Biochemist: What is the target?

Structural biologist: A nicotinamidase-related amidase from an unclassified Lachnospiraceae bacterium, possibly just one domain of it. The site combines loops, strands and helices, and carries both aromatic residues and lysines.

Biochemist: The target sequence is: MNILLIIDMQQTYFSKDWYDFTLIAKINHRIDEILAAGGLVIYVKNVAKHNGEPYISDFVEGLKVVGDNIFLKHAADAFTTPELDAFLKAQGVTSIEVVGIDGNVCVYKTALGAGKAGYEVRYNMDCIGTKGKEIKEKTLLGLQEAGIQI

The starting nanobody, numbered sequentially rather than by an antibody scheme, is: QVQLQESGGGLVQAGGSLTLSCAVSGLTSSTTYLGWFRQAPGKEREFVAAIGVFDGSTYYTDSVKGRFTISRDNAKNTVFLQMNSLKPEDTAVYYCAAILFSFDGVLRDEDAYDYWGQGTQVTVSS

In silico complex, binder last:
Amino acid sequence: MNILLIIDMQQTYFSKDWYDFTLIAKINHRIDEILAAGGLVIYVKNVAKHNGEPYISDFVEGLKVVGDNIFLKHAADAFTTPELDAFLKAQGVTSIEVVGIDGNVCVYKTALGAGKAGYEVRYNMDCIGTKGKEIKEKTLLGLQEAGIQI
Amino acid sequence: QVQLQESGGGLVQAGGSLTLSCAVSGLTSSTTYLGWFRQAPGKEREFVAAIGVFDGSTYYTDSVKGRFTISRDNAKNTVFLQMNSLKPEDTAVYYCAAILFSFDGVLRDEDAYDYWGQGTQVTVSS
Repeated sequence: MNILLIIDMQQTYFSKDWYDFTLIAKINHRIDEILAAGGLVIYVKNVAKHNGEPYISDFVEGLKVVGDNIFLKHAADAFTTPELDAFLKAQGVTSIEVVGIDGNVCVYKTALGAGKAGYEVRYNMDCIGTKGKEIKEKTLLGLQEAGIQI
Repeated sequence: QVQLQESGGGLVQAGGSLTLSCAVSGLTSSTTYLGWFRQAPGKEREFVAAIGVFDGSTYYTDSVKGRFTISRDNAKNTVFLQMNSLKPEDTAVYYCAAILFSFDGVLRDEDAYDYWGQGTQVTVSS
């Protein structure tokens, strides 16, 4: 079963000129491919703070939202949310593809967390955004050391 | 746009004290943390301290706990780093930084910080 894990594609992060909006179209295309293959799409939203209170931004405008598999995280690594791992284990999942933002922070840490949880992990660079021009060398080295497919 | 400008760096003898300041402009309700990082020659930039804009909570790397104090003057939009009992290993360029729309789980990760100052040199002589 093909699993697509979509990280932090939320409107608040696209309200600044940090990420290329073409990323949304790339992820939407990947969603279509996963669904056509009989795969599963899972979303993770970051819980942030606004005026000192918990704040959960809506998904970015234009993102395809398919199904109800939405999890909340309070740290960079989505696998600090035990419900996510429990859900994946219950489905018999052994392999996941991670996409979204930011490739040097939440997506990176989540890919590492997934590897530690025992999954085969794909870090799909075509569907990952970063605030800088590129994914940093230390990120790529850390993924390689963890055996994560780029 | 948040803008950050550090000052107060310089040369100080080991055991001495120094106060760094960071003038902050353009703060919004989405600015959640202000922090200090440092980069010693030949080393990666590392987290020093952070302060929560709304709750005043403070965070420190272990090597500076009990010696450094981060504080903020809301009226002047200024963040301070009081550095006491300075050691030669505290020698570095010190950077002020800000996070928008964030959570405390990434405070130590420089890649999570959205805006950065130019840095100020601190040199601690033995």

Structural biologist: Every structure and change in binding here is predicted, not measured. Each step is compared with the parent, the best design so far.

Biochemist: How does V106→F, in CDR3, fare against the parent?

Structural biologist: Better, by prediction, so it becomes the parent. Valine touches only target A76, while phenylalanine also reaches N46, H74, A75 and C106, apparently filling spare room. Binder Y33 also gains a hydrogen bond to target K49.

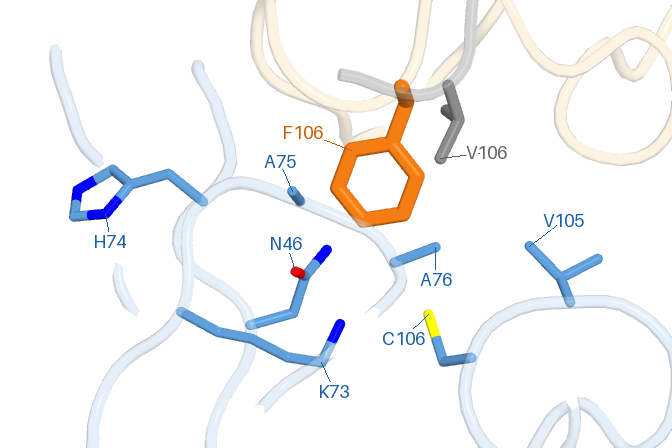
V106→F near target N46, A76 and C106, with the old side chain gray, the new orange and target residues blue. Throughout, dashed lines are the polar contacts of just the one model drawn; a bond that most other predictions lack is treated as absent in the text.

Biochemist: Does binding go down after S102→F + F106→I, both in CDR3?

Structural biologist: Yes, predicted binding falls, and the parent stays. F102 reaches target N46 and C106, but I106 keeps only A76, and several contacts with target K49 disappear. A neighboring ring seemingly cannot stand in for F106.

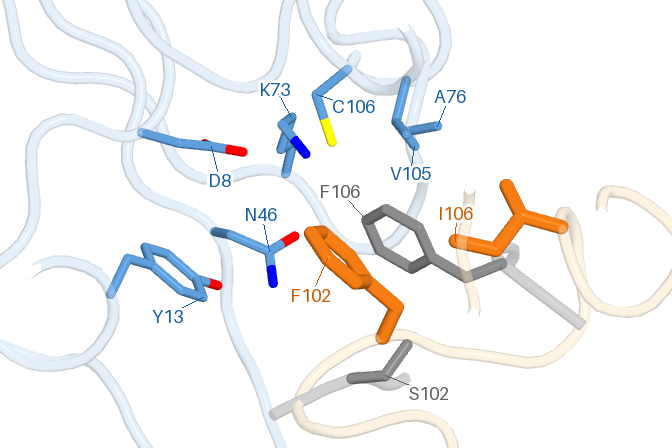
S102→F + F106→I near target N46, A76 and C106.

Biochemist: Is S29→H + S102→Y, in CDR1 and CDR3, worse than the parent?

Structural biologist: No, it is predicted to be better, and both carry forward. H29 gives up serine's contacts with target H50 for packing and an extra hydrogen bond at N51. Y102 rests against target Y13 and N46, while binder F101 takes over serine's backbone bond to K49. Either replacement could be responsible.

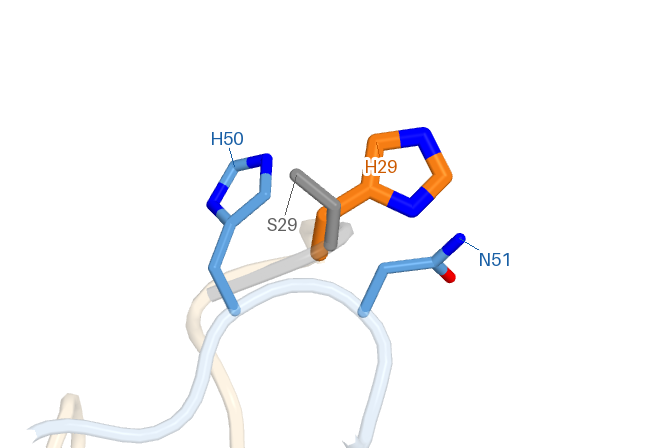
S29→H beside target H50 and N51.

Biochemist: Which way does binding move with L100→W + D111→W in CDR3?

Structural biologist: Sharply downward in the prediction, with no reliable placement, so neither stays. In the parent, L100 lies against target W18, and D111 forms salt bridges with K136 and K138. Lost charge pairing or excess bulk could explain it.

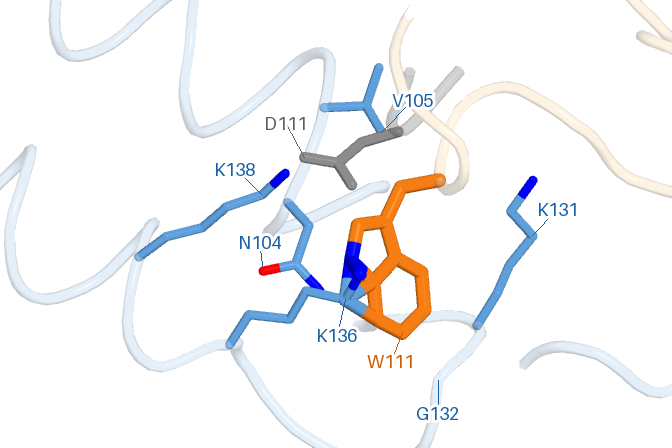
D111→W near target K136 and K138.

Biochemist: How does S30→E + F54→V, in CDR1 and CDR2, compare?

Structural biologist: It is predicted to bind better and becomes the parent. Serine only grazes target K49 and H50, whereas glutamate forms a salt bridge with K16. Valine keeps phenylalanine's contacts with target N51 and G52, so that ring looks dispensable. The credit cannot be divided.

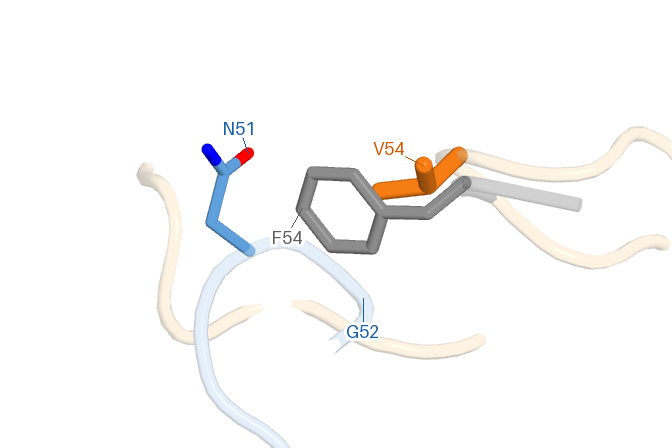
F54→V beside target N51 and G52.

Biochemist: Does binding drop with I99→A + D114→F in CDR3?

Structural biologist: Yes, steeply in the prediction, so the parent stays. Neither residue at 99 holds onto the target. F114 keeps target W18 and trades the K131 salt bridge for packing and a backbone hydrogen bond. The nanobody shifts and loses several K49 contacts; perhaps I99 supports the loop from within.

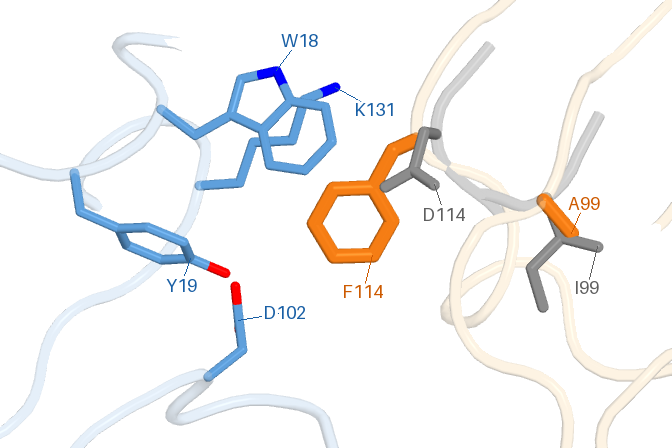
I99→A + D114→F, with target W18 and K131.

Biochemist: Is Y102→G + D114→F, also in CDR3, worse?

Structural biologist: Yes, it is predicted to be far worse and is dropped. F114 makes the same trade. Y102 only brushes the target in this parent, but glycine may loosen the loop: binder F101 loses its backbone bond to target K49, and E110 its salt bridge to K138.

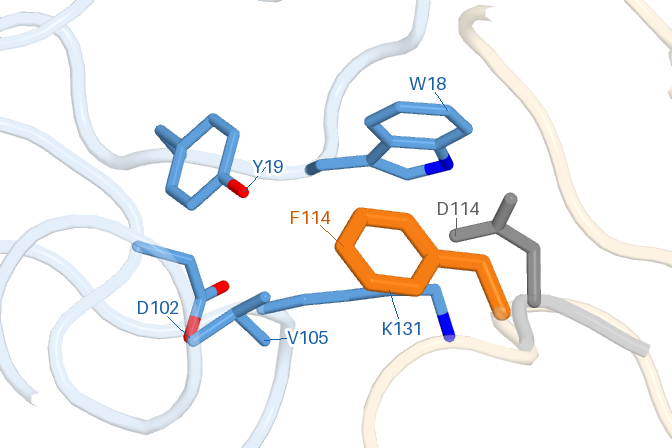
D114→F near target W18 and K131.

Biochemist: Where does binding go with E30→F + F106→I, in CDR1 and CDR3?

Structural biologist: Far down, by prediction, so neither is kept. F30 exchanges the target K16 salt bridge for packing against H50 and Y55. Isoleucine merely skims target A76, where phenylalanine covers A75, A76, V105 and C106. The nanobody shifts, plausibly because two anchors change together.

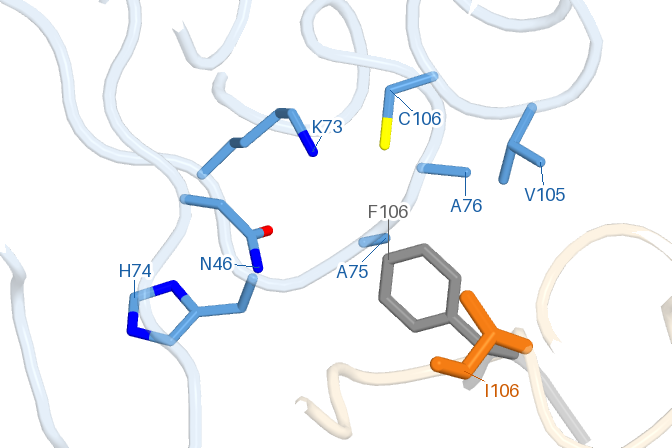
F106→I near target A75, A76, V105 and C106.

Biochemist: How does F101→H + Y115→K, in CDR3, fare?

Structural biologist: Far worse in the prediction, without a trustworthy pose, and the parent stays. F101 nestles among target T12, Y13, K16 and W18, while Y115 has no lasting contact. Histidine may be too polar for that largely aromatic patch, though the lysine could contribute.

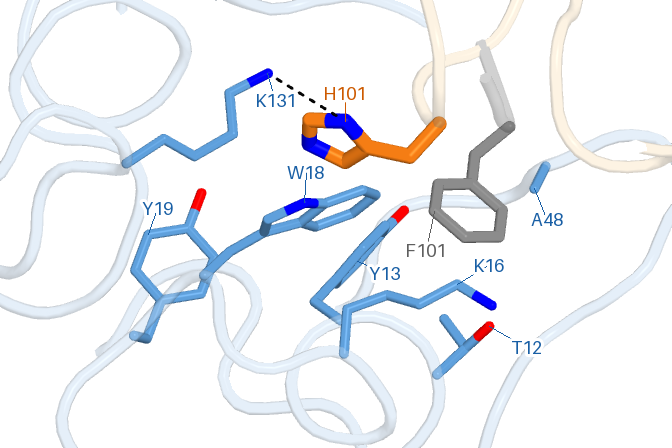
F101→H near target T12, Y13, K16 and W18.

Biochemist: Does binding fall after V54→T + F106→H, in CDR2 and CDR3?

Structural biologist: Yes, a large fall is predicted, so both are discarded. Threonine keeps target G52 but loses N51. Histidine touches target A75 and hydrogen-bonds to the A76 backbone, yet loses V105 and C106. That bond seems a poor substitute for hydrophobic coverage.

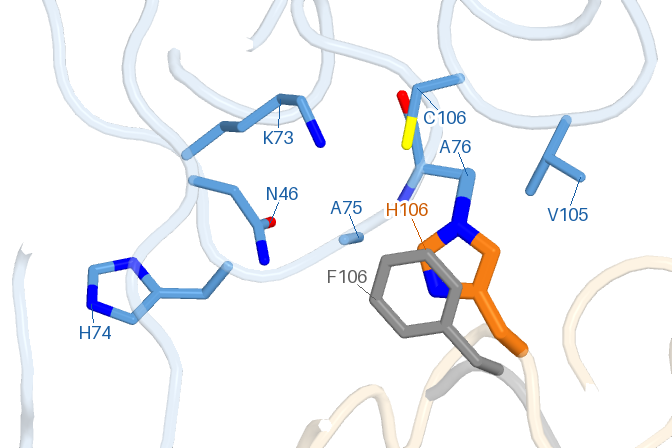
F106→H near target A75, A76, V105 and C106.

Biochemist: Is F101→I alone, in CDR3, worse than the parent?

Structural biologist: Yes, far worse by prediction, with no dependable pose, and it is dropped. Hydrophobicity alone appears insufficient: the patch around target Y13 and W18 probably needs a broad, flat ring.

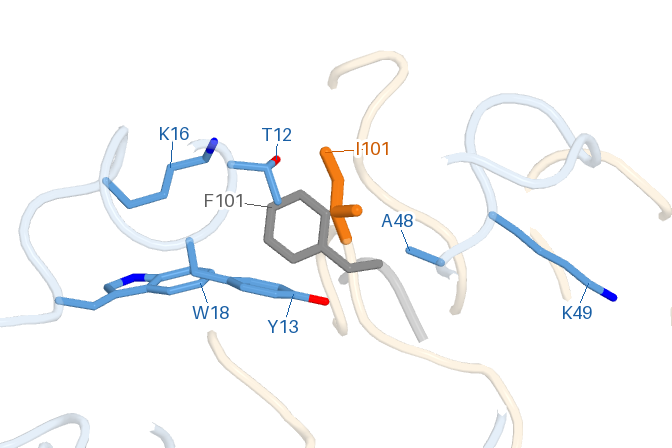
F101→I near target Y13 and W18.

Biochemist: Which direction does binding take with F106→S + A112→L in CDR3?

Structural biologist: Strongly downward, as modelled, so the parent stays. Leucine packs against target V105, which alanine hardly reaches, but serine holds none of F106's contacts. The nanobody shifts and loses contacts with target K49 and N51, consistent with F106 acting as an anchor.

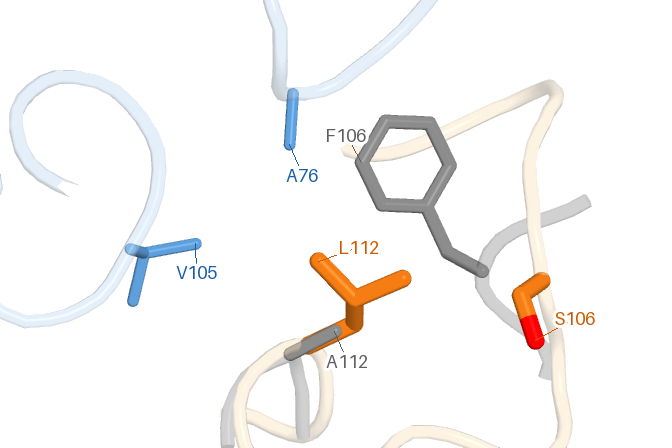
F106→S + A112→L near target A76 and V105, with the old binder laid onto the new pose.

Biochemist: How does F101→E + F103→D, in CDR3, compare?

Structural biologist: It is predicted to be far worse, cannot be placed reliably, and is dropped. Besides F101, it removes the F103 ring lying on target V47, A48, K49 and P54. Burying carboxylates there is probably costly, despite nearby lysines.

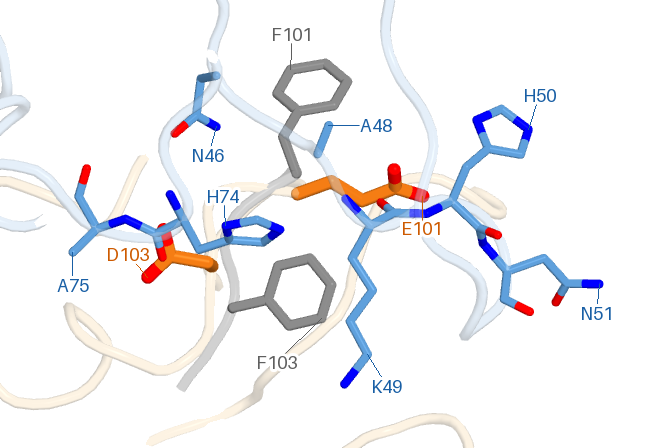
F101→E + F103→D near target A48 and K49, with the variant laid onto the parent's pose.

Biochemist: Does binding go down with E30→Y alone, in CDR1?

Structural biologist: Yes, greatly in the prediction, and no convincing pose emerges, so glutamate stays. Tyrosine cannot form the salt bridge with target K16, and its bulk may also fit poorly.

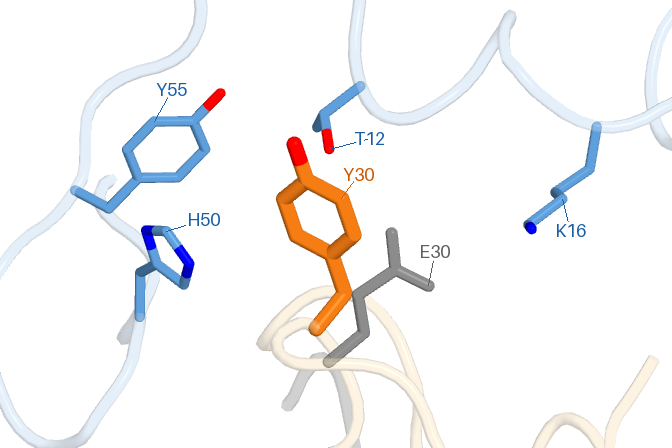
E30→Y near target K16 and H50.

Biochemist: Is T32→N + D114→F, in CDR1 and CDR3, worse?

Structural biologist: No, it is predicted to be better, and both are kept. Asparagine retains threonine's packing on target K49 and adds a hydrogen bond to its backbone. F114 gives up the K131 salt bridge but lies against that lysine and W18, and binder Y115 also reaches W18. The earlier losses with F114 may therefore reflect its partner replacements, though it is never tested alone.

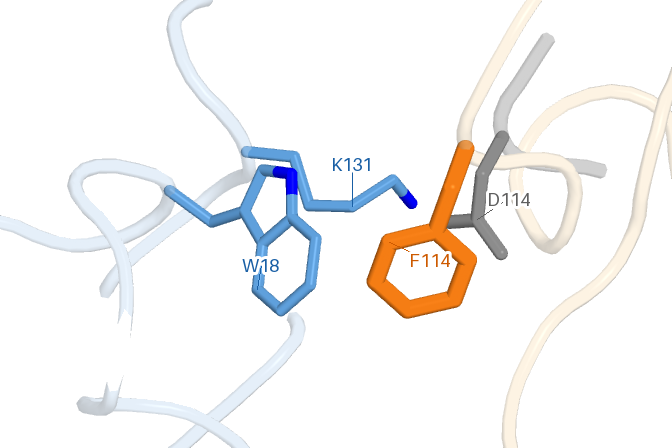
D114→F beside target W18 and K131.

Biochemist: Which way does binding move with Y33→K + F103→Y, in CDR1 and CDR3?

Structural biologist: Steeply downward, by prediction, so the parent stays. K33 loses tyrosine's hydrogen bond to target K49 and might repel that lysine. The nanobody shifts, and Y103 leaves phenylalanine's patch around target V47 and P54 for Y13 and Y19. Either change could drive this.

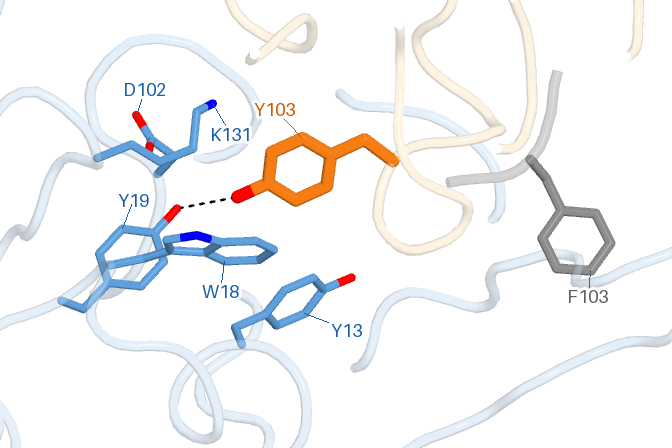
F103→Y near target Y13 and Y19, with the old binder laid onto the new pose.

Biochemist: Which design is best overall?

Structural biologist: The one carrying S29→H + S30→E + T32→N + F54→V + S102→Y + V106→F + D114→F. It is predicted to bind far better than the start, with a confidently modelled interface.

Its sequence is: QVQLQESGGGLVQAGGSLTLSCAVSGLTHETNYLGWFRQAPGKEREFVAAIGVVDGSTYYTDSVKGRFTISRDNAKNTVFLQMNSLKPEDTAVYYCAAILFYFDGFLRDEDAYFYWGQGTQVTVSS

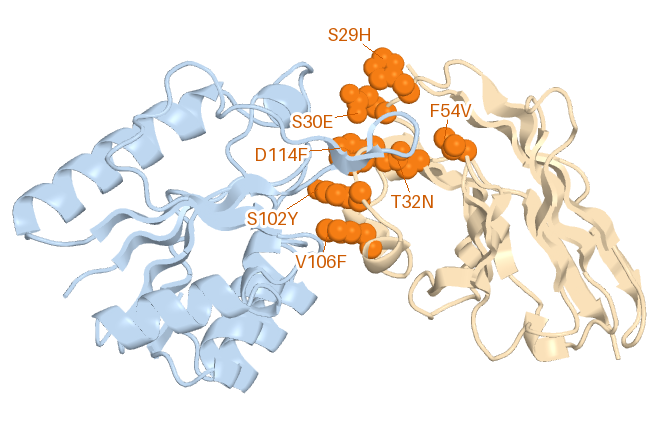
The final complex, with the target pale blue, the binder pale orange and side chains that differ from the start as orange spheres.

Biochemist: What does this target want from a binder?

Structural biologist: The predictions favor phenylalanines in CDR3: F101 against target T12, Y13 and W18, F103 along V47 to K49 and P54, and F106 over A75, A76, V105 and C106. Single replacements support 101 and 106 most directly. Binder L100, F114 and Y115 add packing around target W18.

Polar contacts surround that core. Binder N32, Y33 and the F101 backbone hydrogen-bond to target K49, and H29 holds N51. Acidic E110 and D111 pair with target K138, and D111 with K136 too. Glutamate suits binder position 30, although it finally bonds to target H50 rather than K16, and valine suffices at 54.

The predictions disfavor smaller or polar residues at 101 and 106, and aromatics at 30. Paired replacements also caution against polar groups at 103, lysine at 33, tryptophans at 100 and 111, and trimming 99 or 102, whose side chains may support the loop.